# A nanobody against the inhibitor I9 domain of Arthroderma otae subtilisin-like protease 10

Target sequence: SYIVVLKNDISSDDFKSHVAWATGVHNANVAKRDVPLAGMQRTFEMDIFKGYSGAFDRATLDDLLKNEQVDYIEPDRM

Starting nanobody, numbered sequentially rather than by an antibody scheme: QVQLVESGGGLVQPGGSLRLSCAASGFTLSSYVMYWVRQAPGKGPEWLSHMYYDGGRIKYTDSVKGRFTISRDNAKNTLYLQMNSLKPDDTAVYYCVALELSYDVRAYWGQGTQVTVSS

The two are predicted to dock like this:
Amino acid sequence: SYIVVLKNDISSDDFKSHVAWATGVHNANVAKRDVPLAGMQRTFEMDIFKGYSGAFDRATLDDLLKNEQVDYIEPDRM
Amino acid sequence: QVQLVESGGGLVQPGGSLRLSCAASGFTLSSYVMYWVRQAPGKGPEWLSHMYYDGGRIKYTDSVKGRFTISRDNAKNTLYLQMNSLKPDDTAVYYCVALELSYDVRAYWGQGTQVTVSS
């Protein structure tokens, strides 16, 4: 799994739009490939942190990284 | 258990400097994304700066960029915020926050330290 970290200054409306876009990116990539990944699993909208976690394939991760609202993508830490 | 204790706050004149410390116990600082956050009376928390695991990927909010510097000392397990050119608008309670980047993202907050910038 991965944690997608968004820029600290993203608005709540832009965060919601980003999440919808990211879900669509995953769904399109899964439809093209026979990859059984769940995609987006949790969203986080906290005072100091906005982001989401999920099981994404490499194509999706590459697409997410190109979006200027994304700060970092980190592997899920334990 | 994760514990964070801030210190170094106080009363300072405009243009002055303070260095805040955040002593961590129950965990190693380099395992978390570390934040400085402040909260002025009647306002929500304002993100100021963060630092990632290796002490890199440091970022600042525009209002403090060039005046505040985040750093850490791994041997002392302590995070710092050097605050220069302080302004009355910097008056707030300052918090150290440890963010656990995992499937279930969690934030652990210190108790805060008061900074007052006034003549």

All structures and binding outcomes here were predicted by computer, and none was measured.

## CDR3 and CDR2 along the target's strands

In the first trial, when Glu100 to Arg and Tyr103 to Phe were introduced into the binder's CDR3, the predicted verdict was improvement. Position 100 had no steady contact with either side chain. Phe103 kept the tyrosine's packing on target Arg42 and its backbone hydrogen bond to Asp76, adding packing on Gln41 and Ser53 and a backbone hydrogen bond to Ser53. Removing the hydroxyl may have let the ring settle closer, though the charge reversal could also have contributed. This variant became the working design, the basis for further comparison.

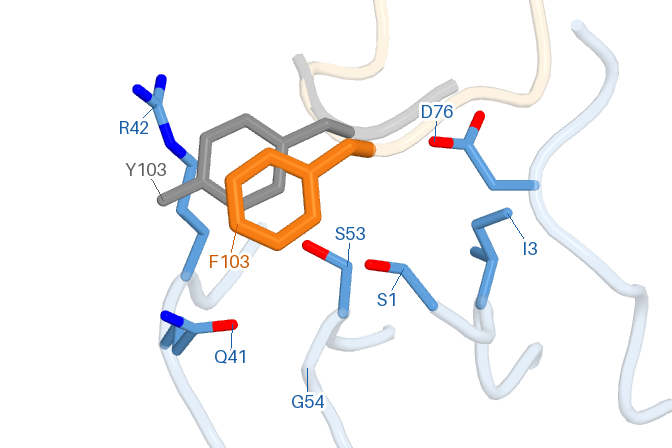
Tyr103 to Phe, with the old side chain gray, the new one orange, and target residues including Gln41, Arg42, Ser53 and Asp76 blue. Dashes in these pictures mark polar contacts in a single prediction; only those that persist from model to model count as bonds in the text.

For predicted binding, Tyr52 to Leu in CDR2 with Phe103 to Arg was strongly detrimental. Leu52 still lay against target Tyr72 but no longer reached Glu74. Arg103 gave up target Gln41, Arg42 and Ser53 to pack on Asp76 and Met78, and binder Asp104 stopped packing on Arg42. Neither substitution was kept.

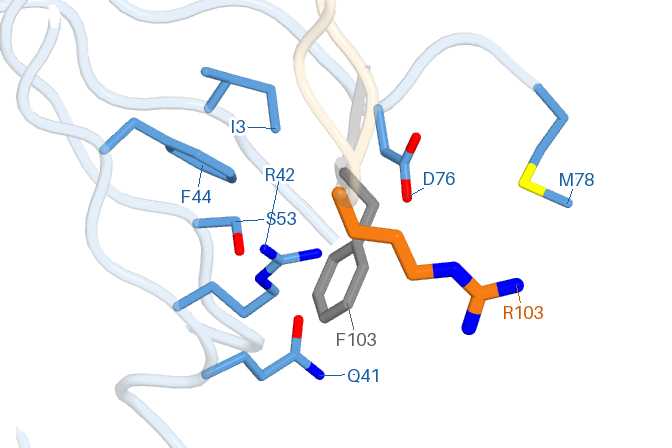
Phe103 to Arg, with target Gln41, Arg42, Ser53, Asp76 and Met78.

Tyr53 to Arg and Phe103 to Arg were evaluated next, and the result was modelled as a much looser binder than the working design. The arginines formed salt bridges with target Glu74 and Asp76, respectively. However, binder Arg57 lost its own bridge to Glu74, and the phenylalanine's packing on the target strands disappeared. New charge pairs apparently came at the expense of existing contacts.

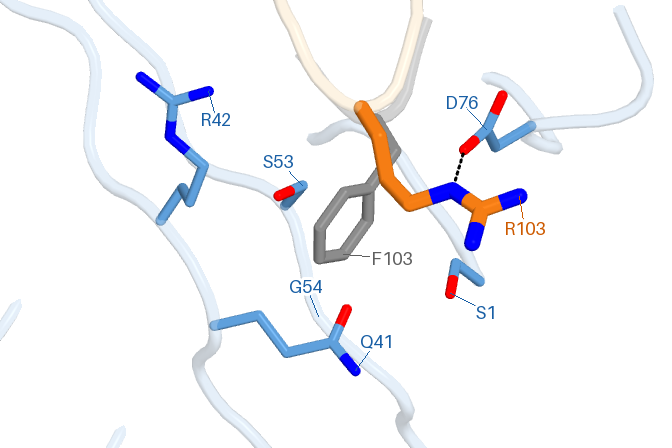
Phe103 to Arg, with target Gln41, Arg42, Ser53 and Asp76.

When Tyr52 to Leu and Leu101 to Ala were introduced, the computed verdict was severe impairment. Leu101 had spanned target Ile3, Val5, Phe49 and Glu74, whereas alanine reached only Ile3. Leu52 again touched only target Tyr72, and the binder shifted position. A methyl group was probably too small for this largely hydrophobic patch.

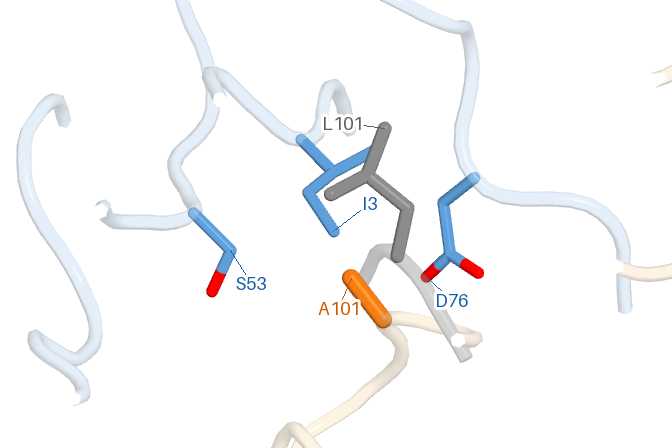
Leu101 to Ala, with target Ile3, Ser53 and Asp76 and the old binder superimposed on the new pose.

Tyr53 to Arg with Gly56 to Ile was predicted to be highly detrimental. Arg53 traded packing on target Arg77 for a salt bridge to Glu74, while position 56 remained without a steady partner. Binder Lys59 lost its bridge to target Asp71, and binder Arg57 its packing on Tyr72, so the gain may have been outweighed elsewhere in CDR2.

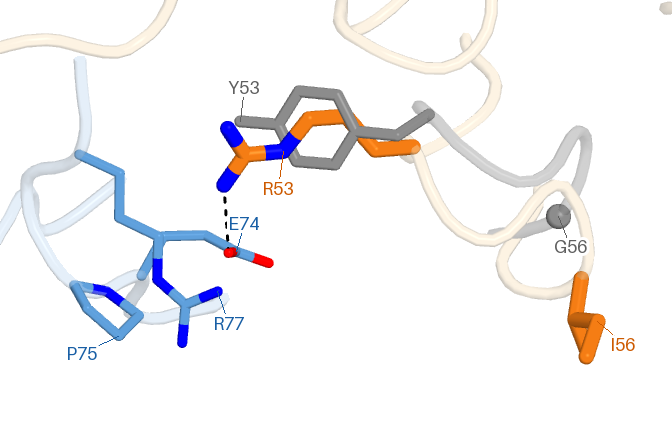
Tyr53 to Arg and Gly56 to Ile, with target Glu74, Pro75 and Arg77.

The next trial evaluated Arg100 to Ile and Asp104 to Val, and the variant was expected to bind more loosely. Position 100 still had no steady contact. Asp104 had packed on target Arg42 and formed a salt bridge with it, but the uncharged valine only grazed Arg42 and Phe44. Losing that charge pair was a plausible, though not isolated, cause. The working design still carried only Arg100 and Phe103 as substitutions.

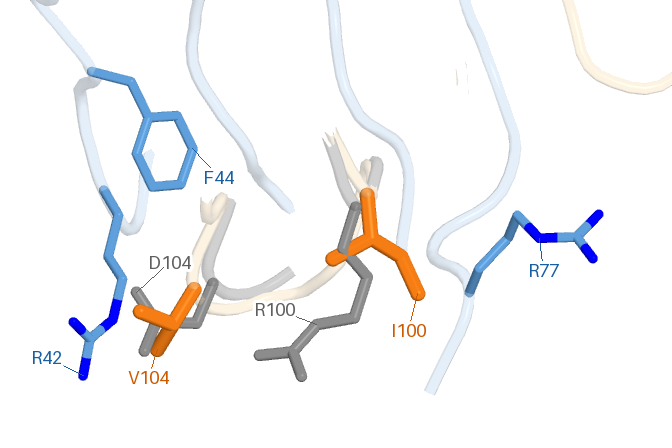
Asp104 to Val and Arg100 to Ile, with target Arg42, Phe44 and Arg77.

## The binder face opposite target Tyr72

When Tyr52 to Leu and Tyr53 to Arg were introduced together, the predicted verdict was improvement. Leu52 retained contact with target Tyr72. Arg53 packed on target Glu74 and Arg77, formed a salt bridge with Glu74 and hydrogen-bonded to the Pro75 backbone, despite the like charge of Arg77 nearby.

The surrounding contacts also changed. Binder Val33 met target Tyr72, and binder Tyr35 left Ile48 to pack on Phe49 and hydrogen-bond to Tyr72, while binder Leu101 released Val5 and Phe49. Each substitution had fared poorly with other partners, suggesting that they cooperated, perhaps because leucine vacated space beside Glu74 for the arginine. Both entered the working design.

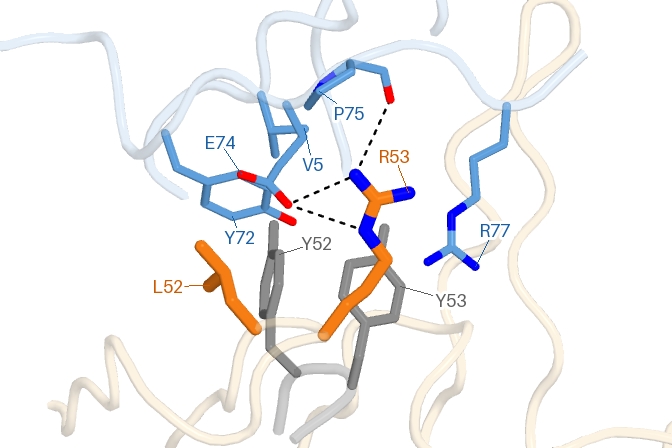
Tyr52 to Leu and Tyr53 to Arg, with target Tyr72, Glu74, Pro75 and Arg77.

For modelled binding, Tyr35 to Phe with His50 to Met was strongly detrimental, and the variant could not be placed reliably on the target. Tyr35 had hydrogen-bonded to target Tyr72, and His50 to Asp71. Both replacements preserved bulk but lacked the groups that made those bonds, which may have helped orient the binder.

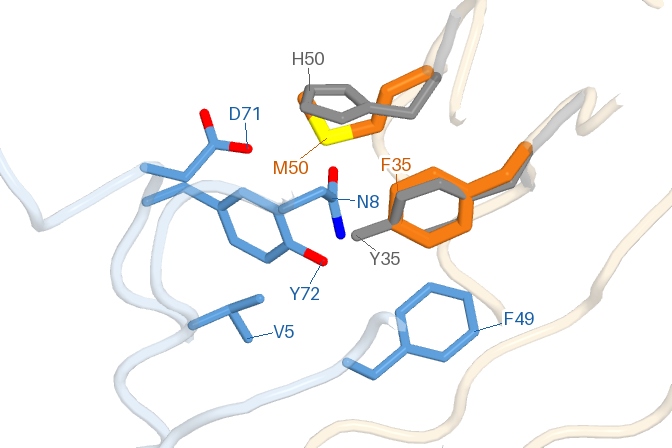
Tyr35 to Phe and His50 to Met, superimposed on the earlier pose, with target Phe49, Asp71 and Tyr72.

## The flanks of the interface

Ser31 to Trp and Val105 to Met were then evaluated, giving a much looser binder by prediction. Position 31 merely brushed the target, at Arg77 before and Met78 afterward. Met105 kept the valine's contacts with target Ile3 and Phe44 but exchanged Met46 for Phe49. Binder Val33, Tyr35 and His50 lost contacts with target Tyr72, Phe49 and Asp71, respectively, suggesting that added bulk had disturbed the central fit.

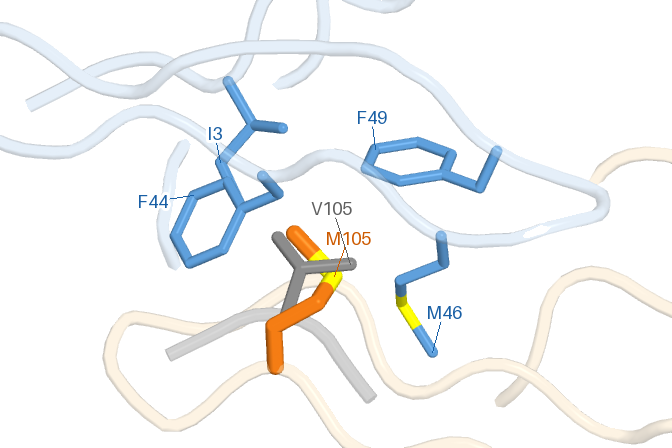
Val105 to Met, with target Ile3, Phe44, Met46 and Phe49.

When Gly56 to Ile and Phe103 to Arg were introduced, the computed verdict was improvement. Ile56, like the glycine, had no steady contact. Arg103 packed on target Arg42 but lost the phenylalanine's contact with Gln41 and backbone hydrogen bond to Asp76. These contacts did not explain the gain. Both substitutions had appeared in much poorer variants, so their value probably depended on context, now including both Leu52 and Arg53. They were carried forward.

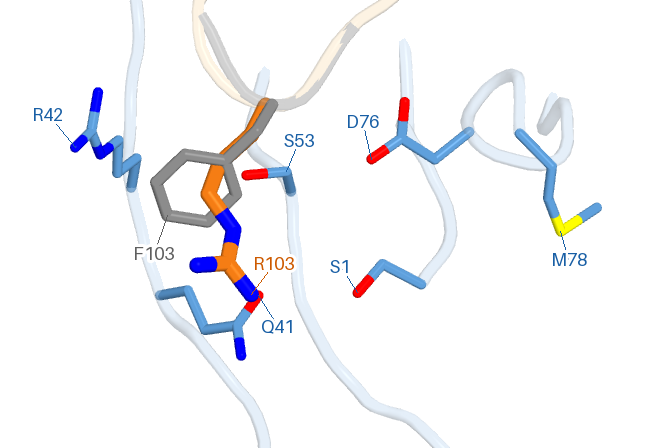
Phe103 to Arg, with target Gln41, Arg42, Asp76 and Met78.

For predicted binding, Ser30 to Thr with Ser31 to Thr in CDR1 was essentially neutral. Ser31 had only skimmed target Arg77, and neither threonine made a steady contact. Extra methyl groups at this edge seemed to matter little, and the working design kept its serines.

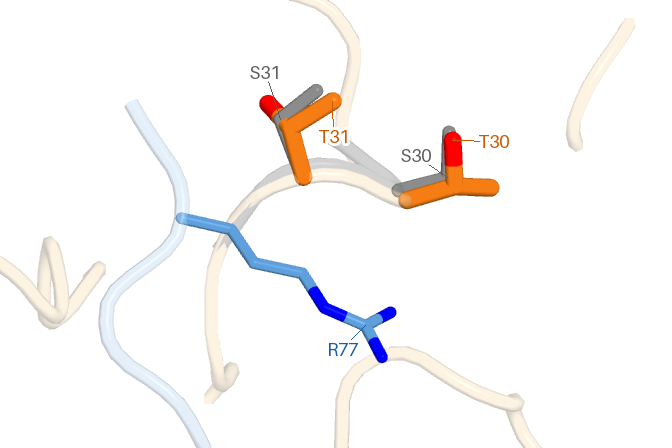
Ser30 to Thr and Ser31 to Thr, with target Arg77.

## Contacts around target Phe49, Tyr72 and Glu74

Tyr35 to Pro and Leu52 to Ala were evaluated together, and the variant was predicted to bind far more loosely, with no dependable placement. The original side chains had both contacted target Tyr72, and Tyr35 had also packed on Phe49. The smaller replacements probably removed that support, and proline may have distorted the binder's strand.

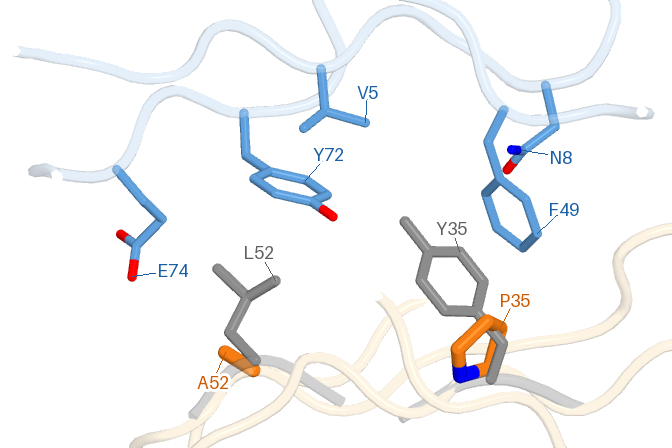
Tyr35 to Pro and Leu52 to Ala, superimposed on the earlier pose, with target Phe49, Tyr72 and Glu74.

When Leu52 to Ser and Leu101 to Phe were introduced, the modelled verdict was severe impairment, and the binding arrangement was again uncertain. Serine offered little nonpolar surface to target Tyr72, while a rigid ring may have fitted poorly where Leu101 had touched Ile3 and Glu74. Their separate effects could not be resolved.

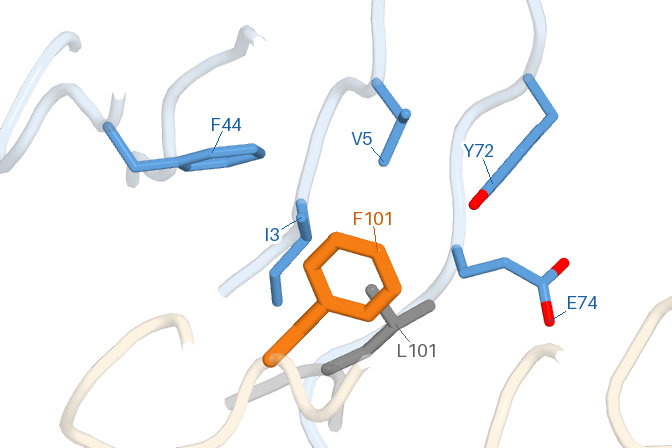
Leu101 to Phe, superimposed on the earlier pose, with target Ile3, Val5, Tyr72 and Glu74.

For computed binding, Leu52 to Ile with Val97 to Lys was highly detrimental. Ile52 kept target Tyr72 and added Glu74, whereas position 97 moved from target Phe49 to Ile48. Binder Tyr35 also lost Phe49, and binder His50 lost Asp71. Placing a charge against a hydrophobic patch seemed the likelier fault, although isoleucine's different branching could have mattered.

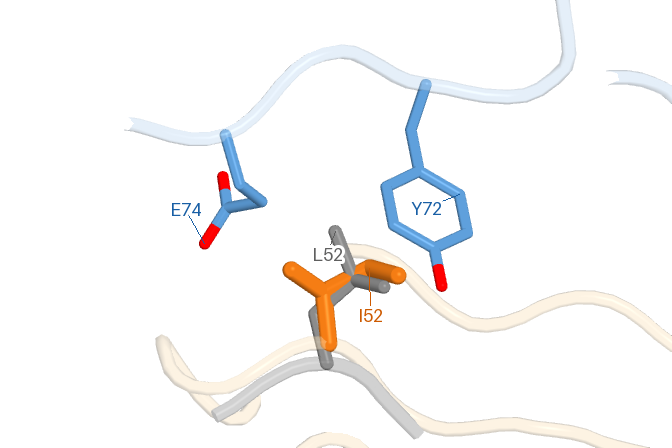
Leu52 to Ile, with target Tyr72 and Glu74.

Leu52 to Gly and Arg53 to Pro were evaluated next, and the expected result was a far looser binder. Neither new residue held a steady contact, so leucine's packing on target Tyr72 and arginine's bonds to Glu74 and Pro75 vanished. Binder Tyr35 returned from target Phe49 to Ile48 and lost its hydrogen bond to Tyr72, consistent with the CDR2 pair having supported the rearranged interface.

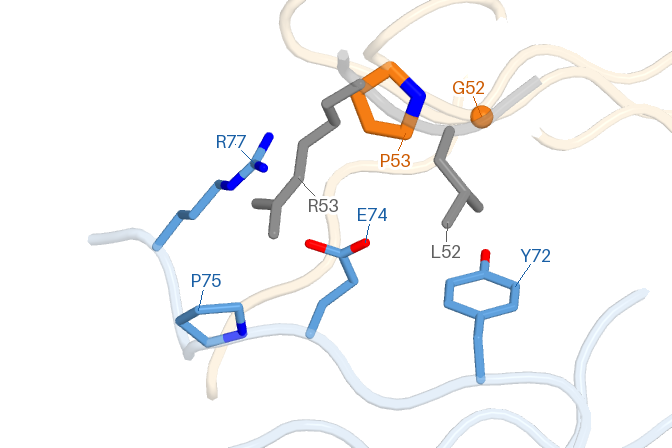
Leu52 to Gly and Arg53 to Pro, with target Tyr72, Glu74, Pro75 and Arg77.

When Tyr35 to Arg and Arg57 to His were introduced, the predicted verdict was severe impairment, with no trustworthy placement. Arginine put a charge where a ring had packed on target Phe49. Histidine, shorter and mostly uncharged, was unlikely to preserve Arg57's salt bridge to target Glu74.

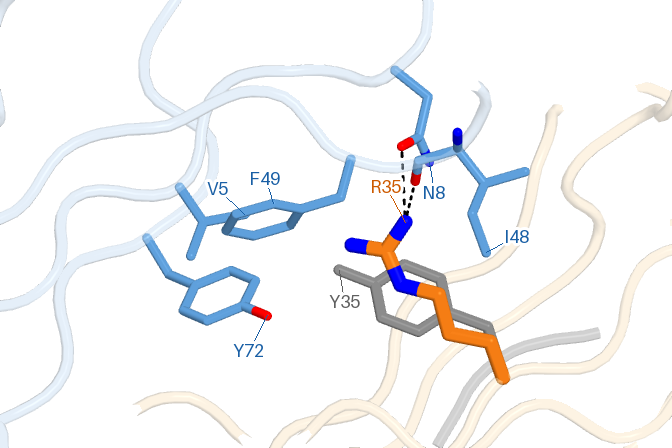
Tyr35 to Arg, with target Ile48, Phe49 and Tyr72.

## What the target wants from a binder

The best design carried Leu52, Arg53, Ile56, Arg100 and Arg103. Its interface was modelled with confidence, and it was predicted to bind far better than the starting nanobody.

Final sequence: QVQLVESGGGLVQPGGSLRLSCAASGFTLSSYVMYWVRQAPGKGPEWLSHMLRDGIRIKYTDSVKGRFTISRDNAKNTLYLQMNSLKPDDTAVYYCVALRLSRDVRAYWGQGTQVTVSS

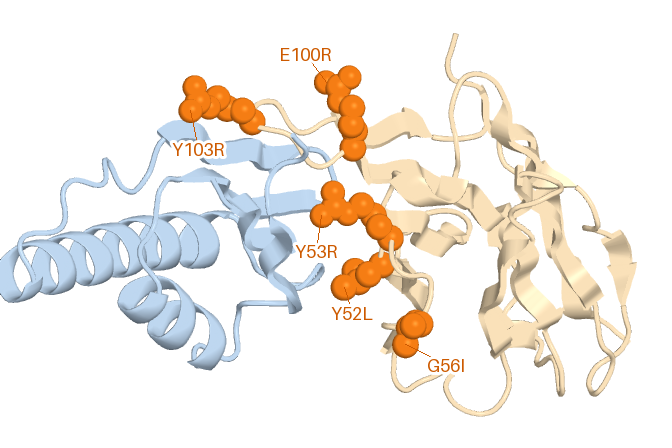
The whole final complex, with the target pale blue, the binder pale orange and side chains that differ from the start as orange spheres.

The predictions favored hydrophobic cover for the target's Ile3, Val5, Phe44 and Phe49, supplied by binder Val97, Leu99, Leu101 and Val105. Target Tyr72 was enclosed by binder Val33, Tyr35, His50 and Leu52, with Tyr35 providing both a hydrogen bond and a ring against Phe49. The acidic residues suited basic or hydrogen-bonding partners: binder Arg53 and Arg57 for target Glu74, and binder His50 and Lys59 for target Asp71. Leu52 and Arg53 were favored as a pair, and Arg103 only in a design containing both. The contributions of Ile56 and Arg100 remained unexplained.

Because substitutions came in pairs, the cautions are inferences. The predictions argued against replacing binder Tyr35, shrinking position 52 below leucine, changing the size of Leu101, adding charge at 97, removing it at 57 or 104, and adding bulk at 31 and 105 together. They favored new salt bridges only where the surrounding contacts held together.